A methionine on a helix of the target, an SCP2 domain-containing protein from Actinomycetota, touches both interface helices of a 63-residue minibinder. Around it lie other helical residues, a strand and loops.

Target sequence: MPYPFLSPEWIAAMRELRAEYAEHDREVEFDLAANVTVTEPPFGDGAILGHIDTTGPALTIEEGHLDNADFGIEVPWEVAKQLFVDRDPALVMPALMGGKVKLTGDSSKVLAFAALLAPQPGQSLPVPDDTEVDVDVVKSLVARIDEITET

Starting binder sequence: GDEEQLQMRREMLEAAIAKIKYLEGLYEEEKKKNSPKAEPIAAEIEIYSIDKEQLEEFLKENQ

Backbone model:
Amino acid sequence: MPYPFLSPEWIAAMRELRAEYAEHDREVEFDLAANVTVTEPPFGDGAILGHIDTTGPALTIEEGHLDNADFGIEVPWEVAKQLFVDRDPALVMPALMGGKVKLTGDSSKVLAFAALLAPQPGQSLPVPDDTEVDVDVVKSLVARIDEITET
Amino acid sequence: GDEEQLQMRREMLEAAIAKIKYLEGLYEEEKKKNSPKAEPIAAEIEIYSIDKEQLEEFLKENQ
Repeated sequence: MPYPFLSPEWIAAMRELRAEYAEHDREVEFDLAANVTVTEPPFGDGAILGHIDTTGPALTIEEGHLDNADFGIEVPWEVAKQLFVDRDPALVMPALMGGKVKLTGDSSKVLAFAALLAPQPGQSLPVPDDTEVDVDVVKSLVARIDEITET
Repeated sequence: GDEEQLQMRREMLEAAIAKIKYLEGLYEEEKKKNSPKAEPIAAEIEIYSIDKEQLEEFLKENQ
């Protein structure tokens, strides 16, 4: 059964998916920590607080803010959902650089984060150049994510 | 507010310019050595150049 993006049920389902796919993790070390605030969700009592840290999958979300994150991102829920549903890496940079999100903290770290999300020339997926990525596992994970996510 | 967000983007633009300049220096060093490391550096320059152009466009539209 699909759930609204970032709803409590969605988060619980994503955690189960992450655990199921943990044996396929390819650790990409992010030397970055970011707090995320998602404003105006169509559910709950206020903004959703989360953070991004070093992860295997790019789609994992951890609850709450860190005390000493490098930078912060504040984004309306509708913007975040659209970026997530579209999954077009080319749309992420204009949104991040433009006025659709609010940014705080270390400007150099924000820039480094943006560079990590950029697609490599000639690639449709944002993957590291020297990594051995199992495309079938990635396609399977994306399909599972689509099954749990309301559009 | 709006001025804080403009200032953040100005700082990001300064960082991008500095990063590109630094990478261009590294690229020239590796290119002189005929090193295979020159190609990844060139790709990184392209990534930051796109970011630089997007930041320049945002600031032009919002000044």

That methionine is Met97. The binder's first helix also reaches target Leu103 and Ser107, and its second reaches Ala115. Each candidate mutates the current lead, initially the starting binder, and is compared with it. All structures and outcomes here are computed, not measured.

## Candidate 1

Tyr48Gln replaces a second-helix ring that rests against target Leu111 and Ala115. It is flagged for a large predicted affinity loss. Glutamine makes no lasting contact, and neighboring binder Ile47 loses the target too. A polar amide probably covers this nonpolar patch poorly.

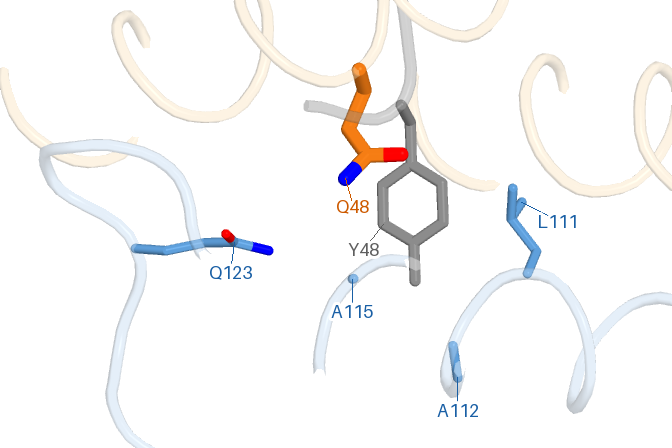
Tyr48Gln near target Leu111 and Ala115, with the old side chain gray, the new one orange and target residues blue. Here and below, any dashes link polar atoms that lie close in one sampled model; the text goes by what most predictions agree on, which may be fewer bonds.

## Candidate 2

Ala43Glu changes a second-helix residue with no steady target contact. The modelled complex is about equally stable. Glutamate only grazes target Gln120, apparently too lightly to matter.

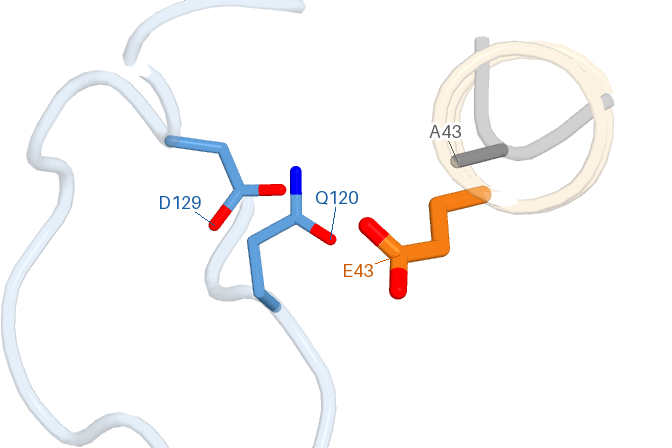
Ala43Glu near target Gln120 and Asp129.

## Candidate 3

Glu46Asp shortens another second-helix residue without a steady partner. Swapped into the current lead, it leaves predicted binding essentially unaltered. Aspartate keeps the charge and likewise makes no lasting contact.

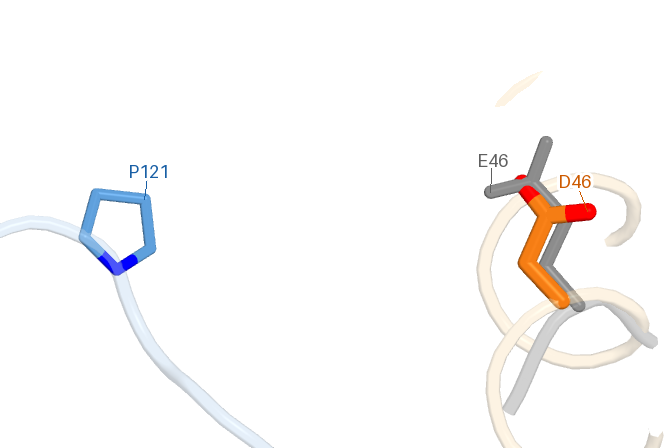
Glu46Asp near target Pro121.

## Candidate 4

Gln5Lys alters a first-helix residue that touches target Lys102 and hydrogen-bonds to the backbone of Leu103. For this binder, it greatly hinders predicted binding. No reliable bound arrangement emerges. Losing the amide's hydrogen bond is a plausible cause, perhaps compounded by placing one lysine beside another.

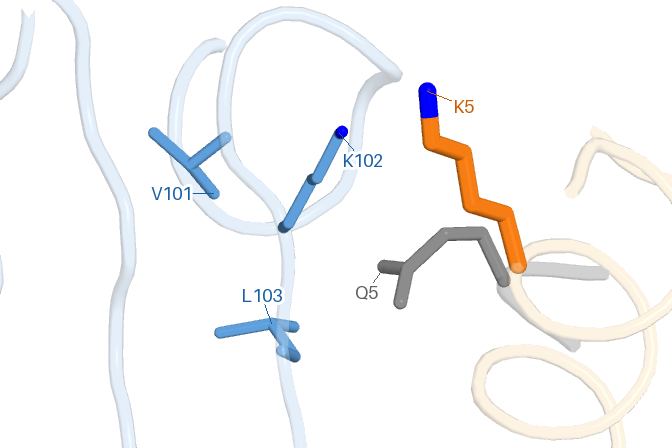
Gln5Lys, laid onto the lead's pose, beside target Lys102 and Leu103.

## Candidate 5

Ala15Trp enlarges a first-helix residue that just brushes target Ser108 and Leu111. The prediction flags a large affinity loss. Tryptophan meets Ser108, but binder Met12 loses Leu103 and Ala16 loses Leu111. The rigid indole may be bulky enough to displace the helix.

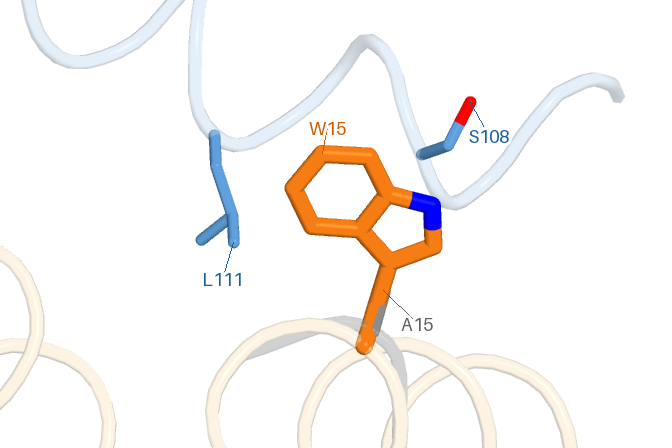
Ala15Trp near target Ser108 and Leu111.

## Candidate 6

Tyr48Met/Phe58Tyr changes two second-helix rings, the first touching target Leu111 and Ala115, the second Gly98 and Gly99. The complex is predicted to be less stable. Methionine keeps Leu111 but loses Ala115, while the new tyrosine meets Met97 and Gly98. Poorer coverage by residue 48 would fit candidate 1, although either mutation could be responsible.

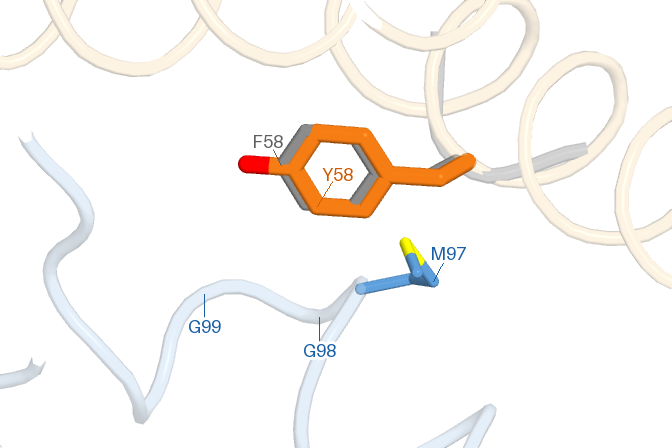
Phe58Tyr near target Met97, Gly98 and Gly99.

## Candidate 7

Ala15Leu revisits the alanine at the edge of target Ser108 and Leu111. In the current lead, the swap makes little difference to predicted binding. Leucine contacts Ser107 and Ser108, and binder Glu11 gains a hydrogen bond to Ser107. Moderate bulk seems to fit here without bringing a net benefit.

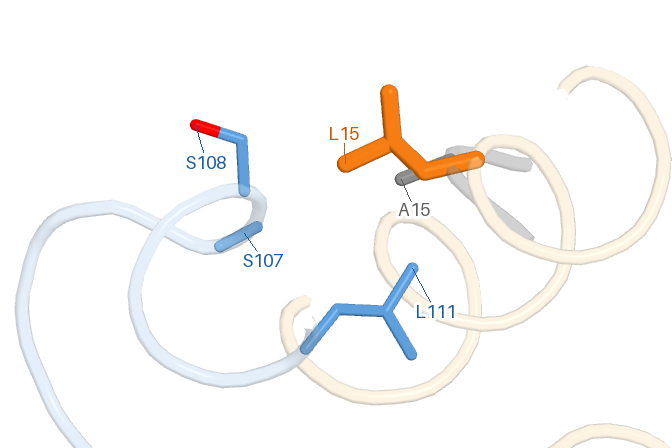
Ala15Leu near target Ser107, Ser108 and Leu111.

## Candidate 8

Gln5Phe/Ala15Gly replaces the glutamine bonded to target Leu103 and the alanine near Ser108. The pair is expected to hinder binding severely, and the binder cannot be placed with confidence. Phenylalanine's side chain cannot make the glutamine's hydrogen bond, and glycine tends to destabilize helices, so both are suspects.

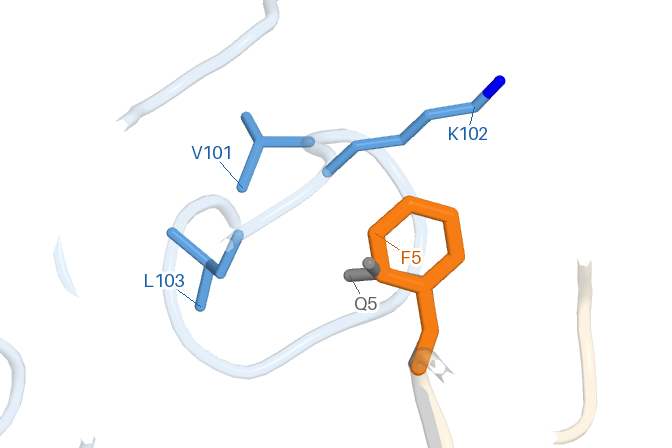
Gln5Phe, laid onto the lead's pose, beside target Lys102 and Leu103.

## Candidate 9

Arg9Phe removes a first-helix arginine that touches target Leu103 and hydrogen-bonds to the backbones of Leu96, Met97, Gly98 and Val101. It is flagged for a predicted affinity gain and becomes the current lead. Phenylalanine lies against Leu96, Met97 and Leu103, while binder Met8 and Met12 shift their contacts. The benefit may come from removing a long, positive side chain from largely nonpolar surroundings, rather than from the ring itself.

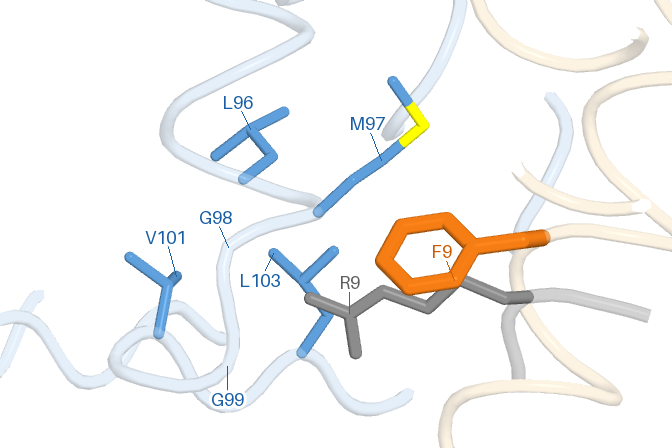
Arg9Phe among target Leu96, Met97, Gly98, Val101 and Leu103.

## Candidate 10

Ile47Thr/Phe58His changes second-helix residues that now touch target Ala115 and Pro121, and Met97, respectively. The modelled complex is more stable, and both mutations join the current lead. Threonine keeps Ala115 and hydrogen-bonds to Gln123 and the backbone of Gln120, while binder Ala43 gains Gly122 and Gln123. Histidine retains Met97. A hydroxyl plausibly suits this polar loop, but neither mutation is tested alone.

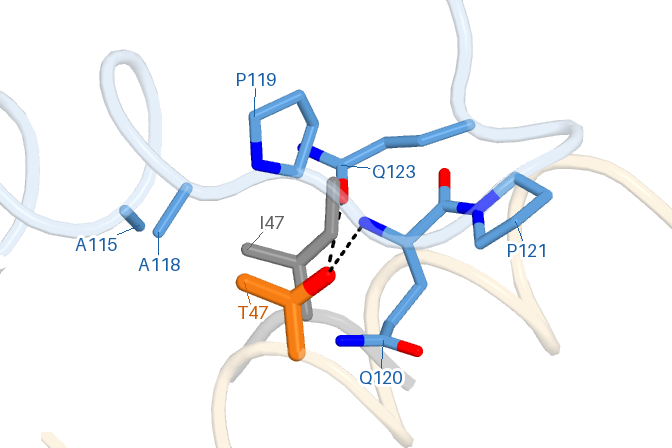
Ile47Thr near target Ala115, Gln120, Pro121 and Gln123.

## Candidate 11

Glu44Asp/Tyr48Asp shortens a second-helix glutamate touching target Gln123 and replaces the tyrosine over Leu111 and Ala115. Introduced into the current lead, the pair badly impairs predicted binding. The model finds no dependable placement. A carboxylate should suit the nonpolar patch poorly, though the change at 44 may contribute.

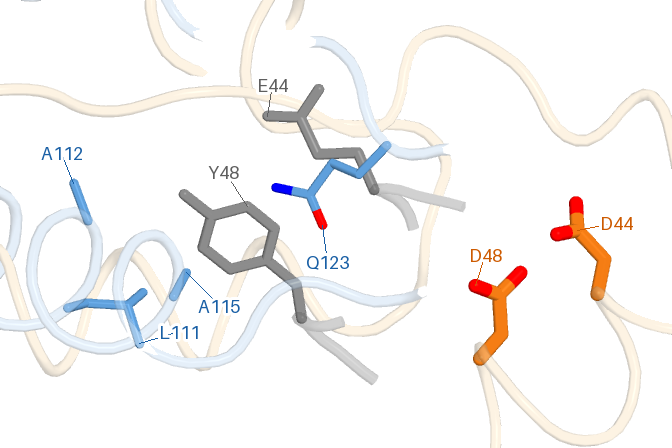
Tyr48Asp and Glu44Asp, laid onto the lead's pose, near target Leu111, Ala115 and Gln123.

## Candidate 12

Met8Phe alters a first-helix residue nestled against target Leu103, Thr104, Ser107 and Val110. For this binder, it strongly hinders predicted binding. The ring keeps those partners and adds Gly105, yet binder Ala43 leaves the loop and Thr47 loses its bond to Gln120. A rigid ring may shift the whole binder where flexible methionine adapts.

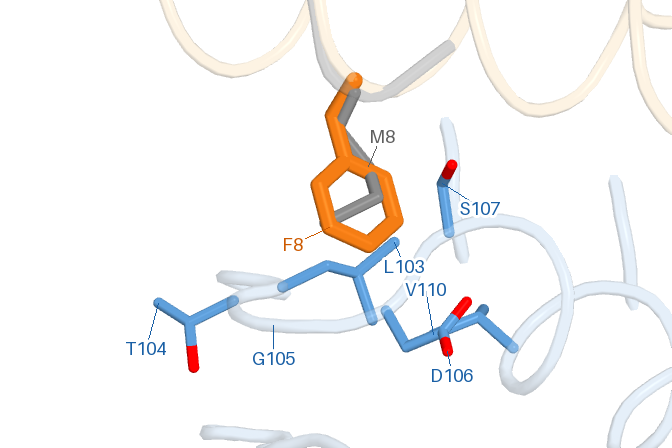
Met8Phe near target Leu103, Thr104, Gly105, Ser107 and Val110.

## Candidate 13

Glu44Lys reverses the charge of the residue touching target Gln123. A large loss of affinity is predicted. Lysine forms salt bridges with target Glu29 and Asp129, touches Ser124 and hydrogen-bonds to the Val127 backbone. Meanwhile, binder Ala43 loses Gly122 and Gln123, and Met8 loses Val110. The attractive new pairings may come at the expense of the existing fit.

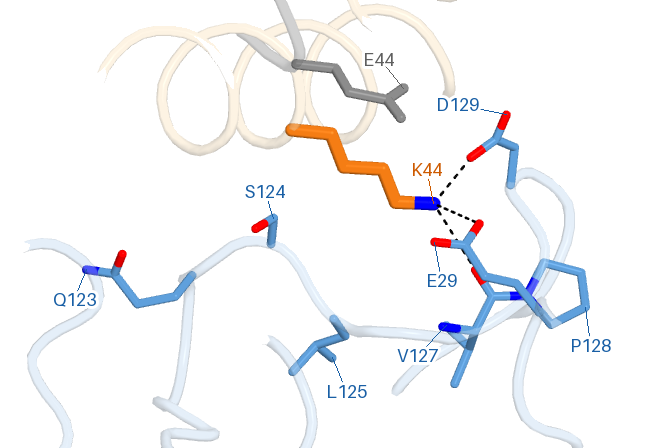
Glu44Lys near target Glu29, Gln123, Ser124, Val127 and Asp129.

## Candidate 14

Leu55Trp enlarges a second-helix residue lying against target Met93 and Met97. The computed complex is far less stable. Tryptophan touches the same methionines, so the contacts do not explain the loss, though crowding is possible.

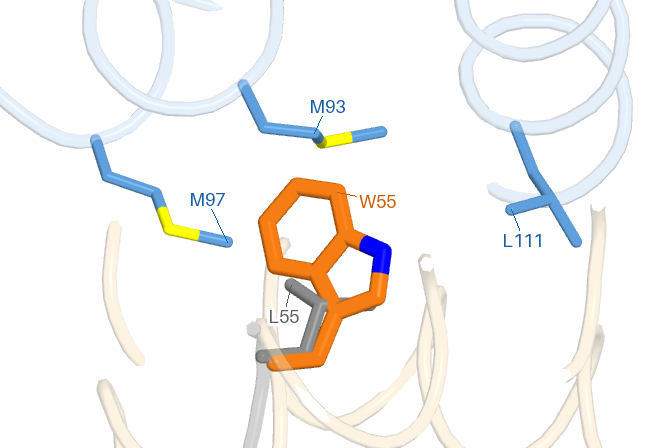
Leu55Trp near target Met93 and Met97.

## Candidate 15

Phe9Asp replaces the ring now touching target Leu96 and Met97. Swapped into the current lead, it hardly alters predicted binding. Aspartate only skims Met97, and binder Gln5 and Met8 lose some packing. The ring thus appears dispensable, suggesting that candidate 9 gains mainly by losing arginine. Phenylalanine stays in the lead.

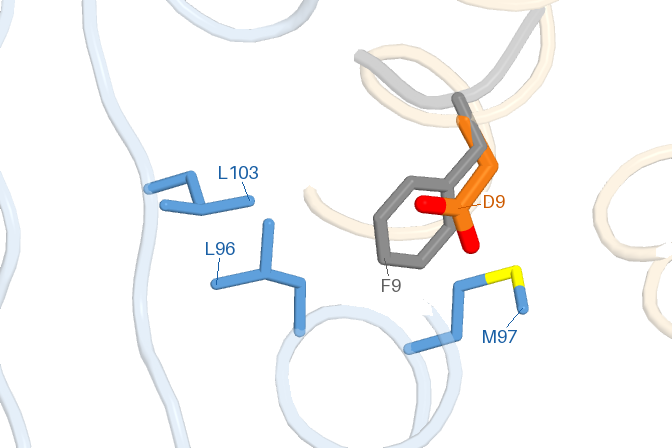
Phe9Asp near target Leu96, Met97 and Leu103.

## Candidate 16

Tyr48Arg returns to the tyrosine covering target Leu111 and Ala115. It is expected to hinder binding greatly. Arginine finds no steady partner, and binder Ala16 loses Leu111. Length is apparently no substitute for a broad, uncharged ring.

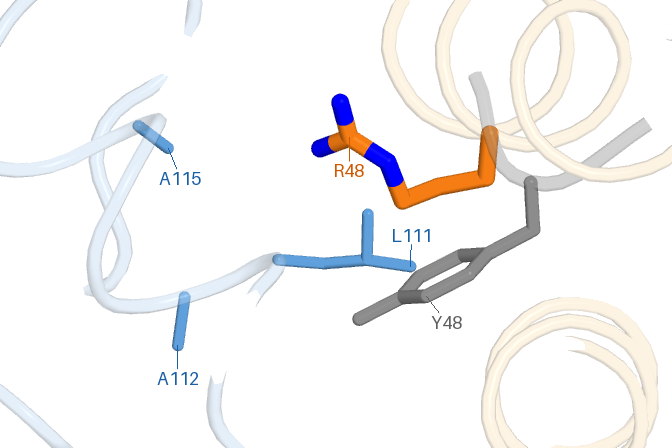
Tyr48Arg near target Leu111, Ala112 and Ala115.

## Candidate 17

Met12Tyr/Ile50Leu changes a first-helix methionine contacting target Ser107, Val110 and Leu111, and a second-helix isoleucine contacting Gln120. The pair is flagged for a large predicted affinity loss, with no trustworthy bound structure. Tyrosine may fit poorly in the methionine's space, but its effect cannot be separated from the leucine's.

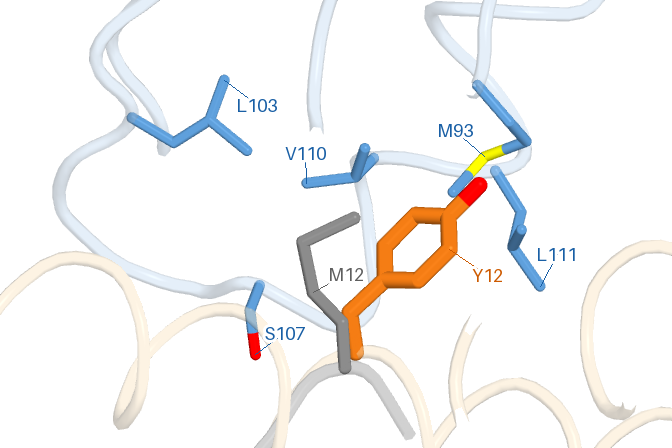
Met12Tyr, laid onto the lead's pose, near target Ser107, Val110 and Leu111.

## Candidate 18

Glu46Met replaces a glutamate that, in the current lead, touches target Gln120. The predicted complex is more stable, and this candidate takes over as the current lead. Methionine touches the same residue, so the contacts offer no clear explanation. An uncharged chain may be easier to bury against the loop than a carboxylate.

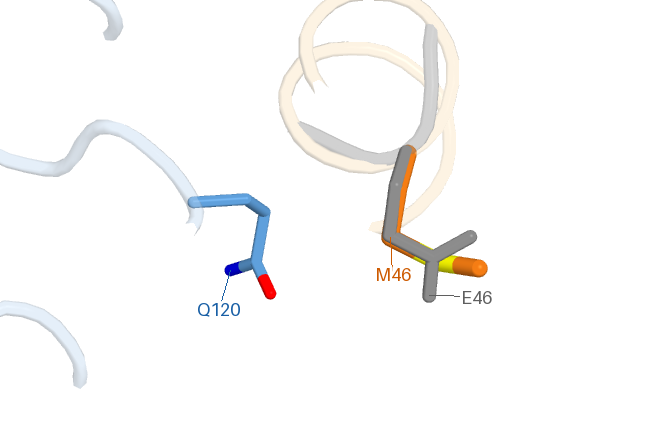
Glu46Met beside target Gln120.

## Candidate 19

Glu11Gln/Met12Leu alters a first-helix glutamate that grazes target Ser107 and the methionine contacting Ser107, Val110 and Leu111. Placed in the current lead, the pair sharply impairs predicted binding and leaves the binder's position uncertain. Branched leucine may fail to follow methionine's path, although the glutamine could share responsibility.

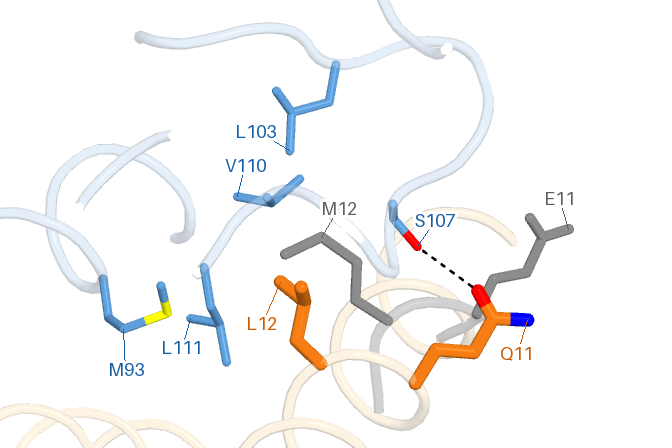
Met12Leu and Glu11Gln, laid onto the lead's pose, near target Ser107, Val110 and Leu111.

## The final design and its target

The best design is candidate 18, carrying Arg9Phe/Glu46Met/Ile47Thr/Phe58His. It is predicted to bind far better than the starting binder, with a confidently modelled interface.

Final binder sequence: GDEEQLQMFREMLEAAIAKIKYLEGLYEEEKKKNSPKAEPIAAEIMTYSIDKEQLEEHLKENQ

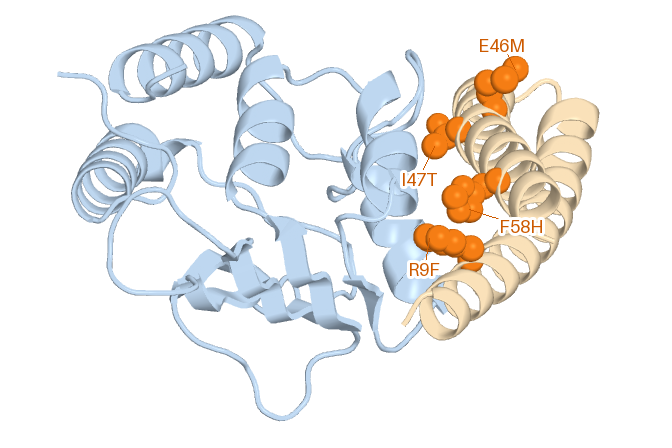
The final complex, with the target pale blue, the binder pale orange and the mutated side chains as orange spheres.

On the binder's first helix, the predictions favor Gln5, whose amide bonds to the target's Leu103 backbone, and flexible methionines at 8 and 12 against Ser107 and Val110. The evidence for Met12 comes only from paired mutations. Position 9 does better with phenylalanine than arginine but also accepts aspartate, and position 15 takes alanine or leucine.

On the second helix, they favor tyrosine's ring at 48 over target Leu111 and Ala115, and leucine at 55 against Met93 and Met97. Along the target's Gln120 to Gln123 loop, they favor keeping Glu44, with uncharged Met46 and hydrogen-bonding Thr47, the last supported only together with His58.

The predictions argue against lysine at 5 or 44, amide or charged side chains at 48, and bulky rings at 8, 15 or 55, even when these add contacts.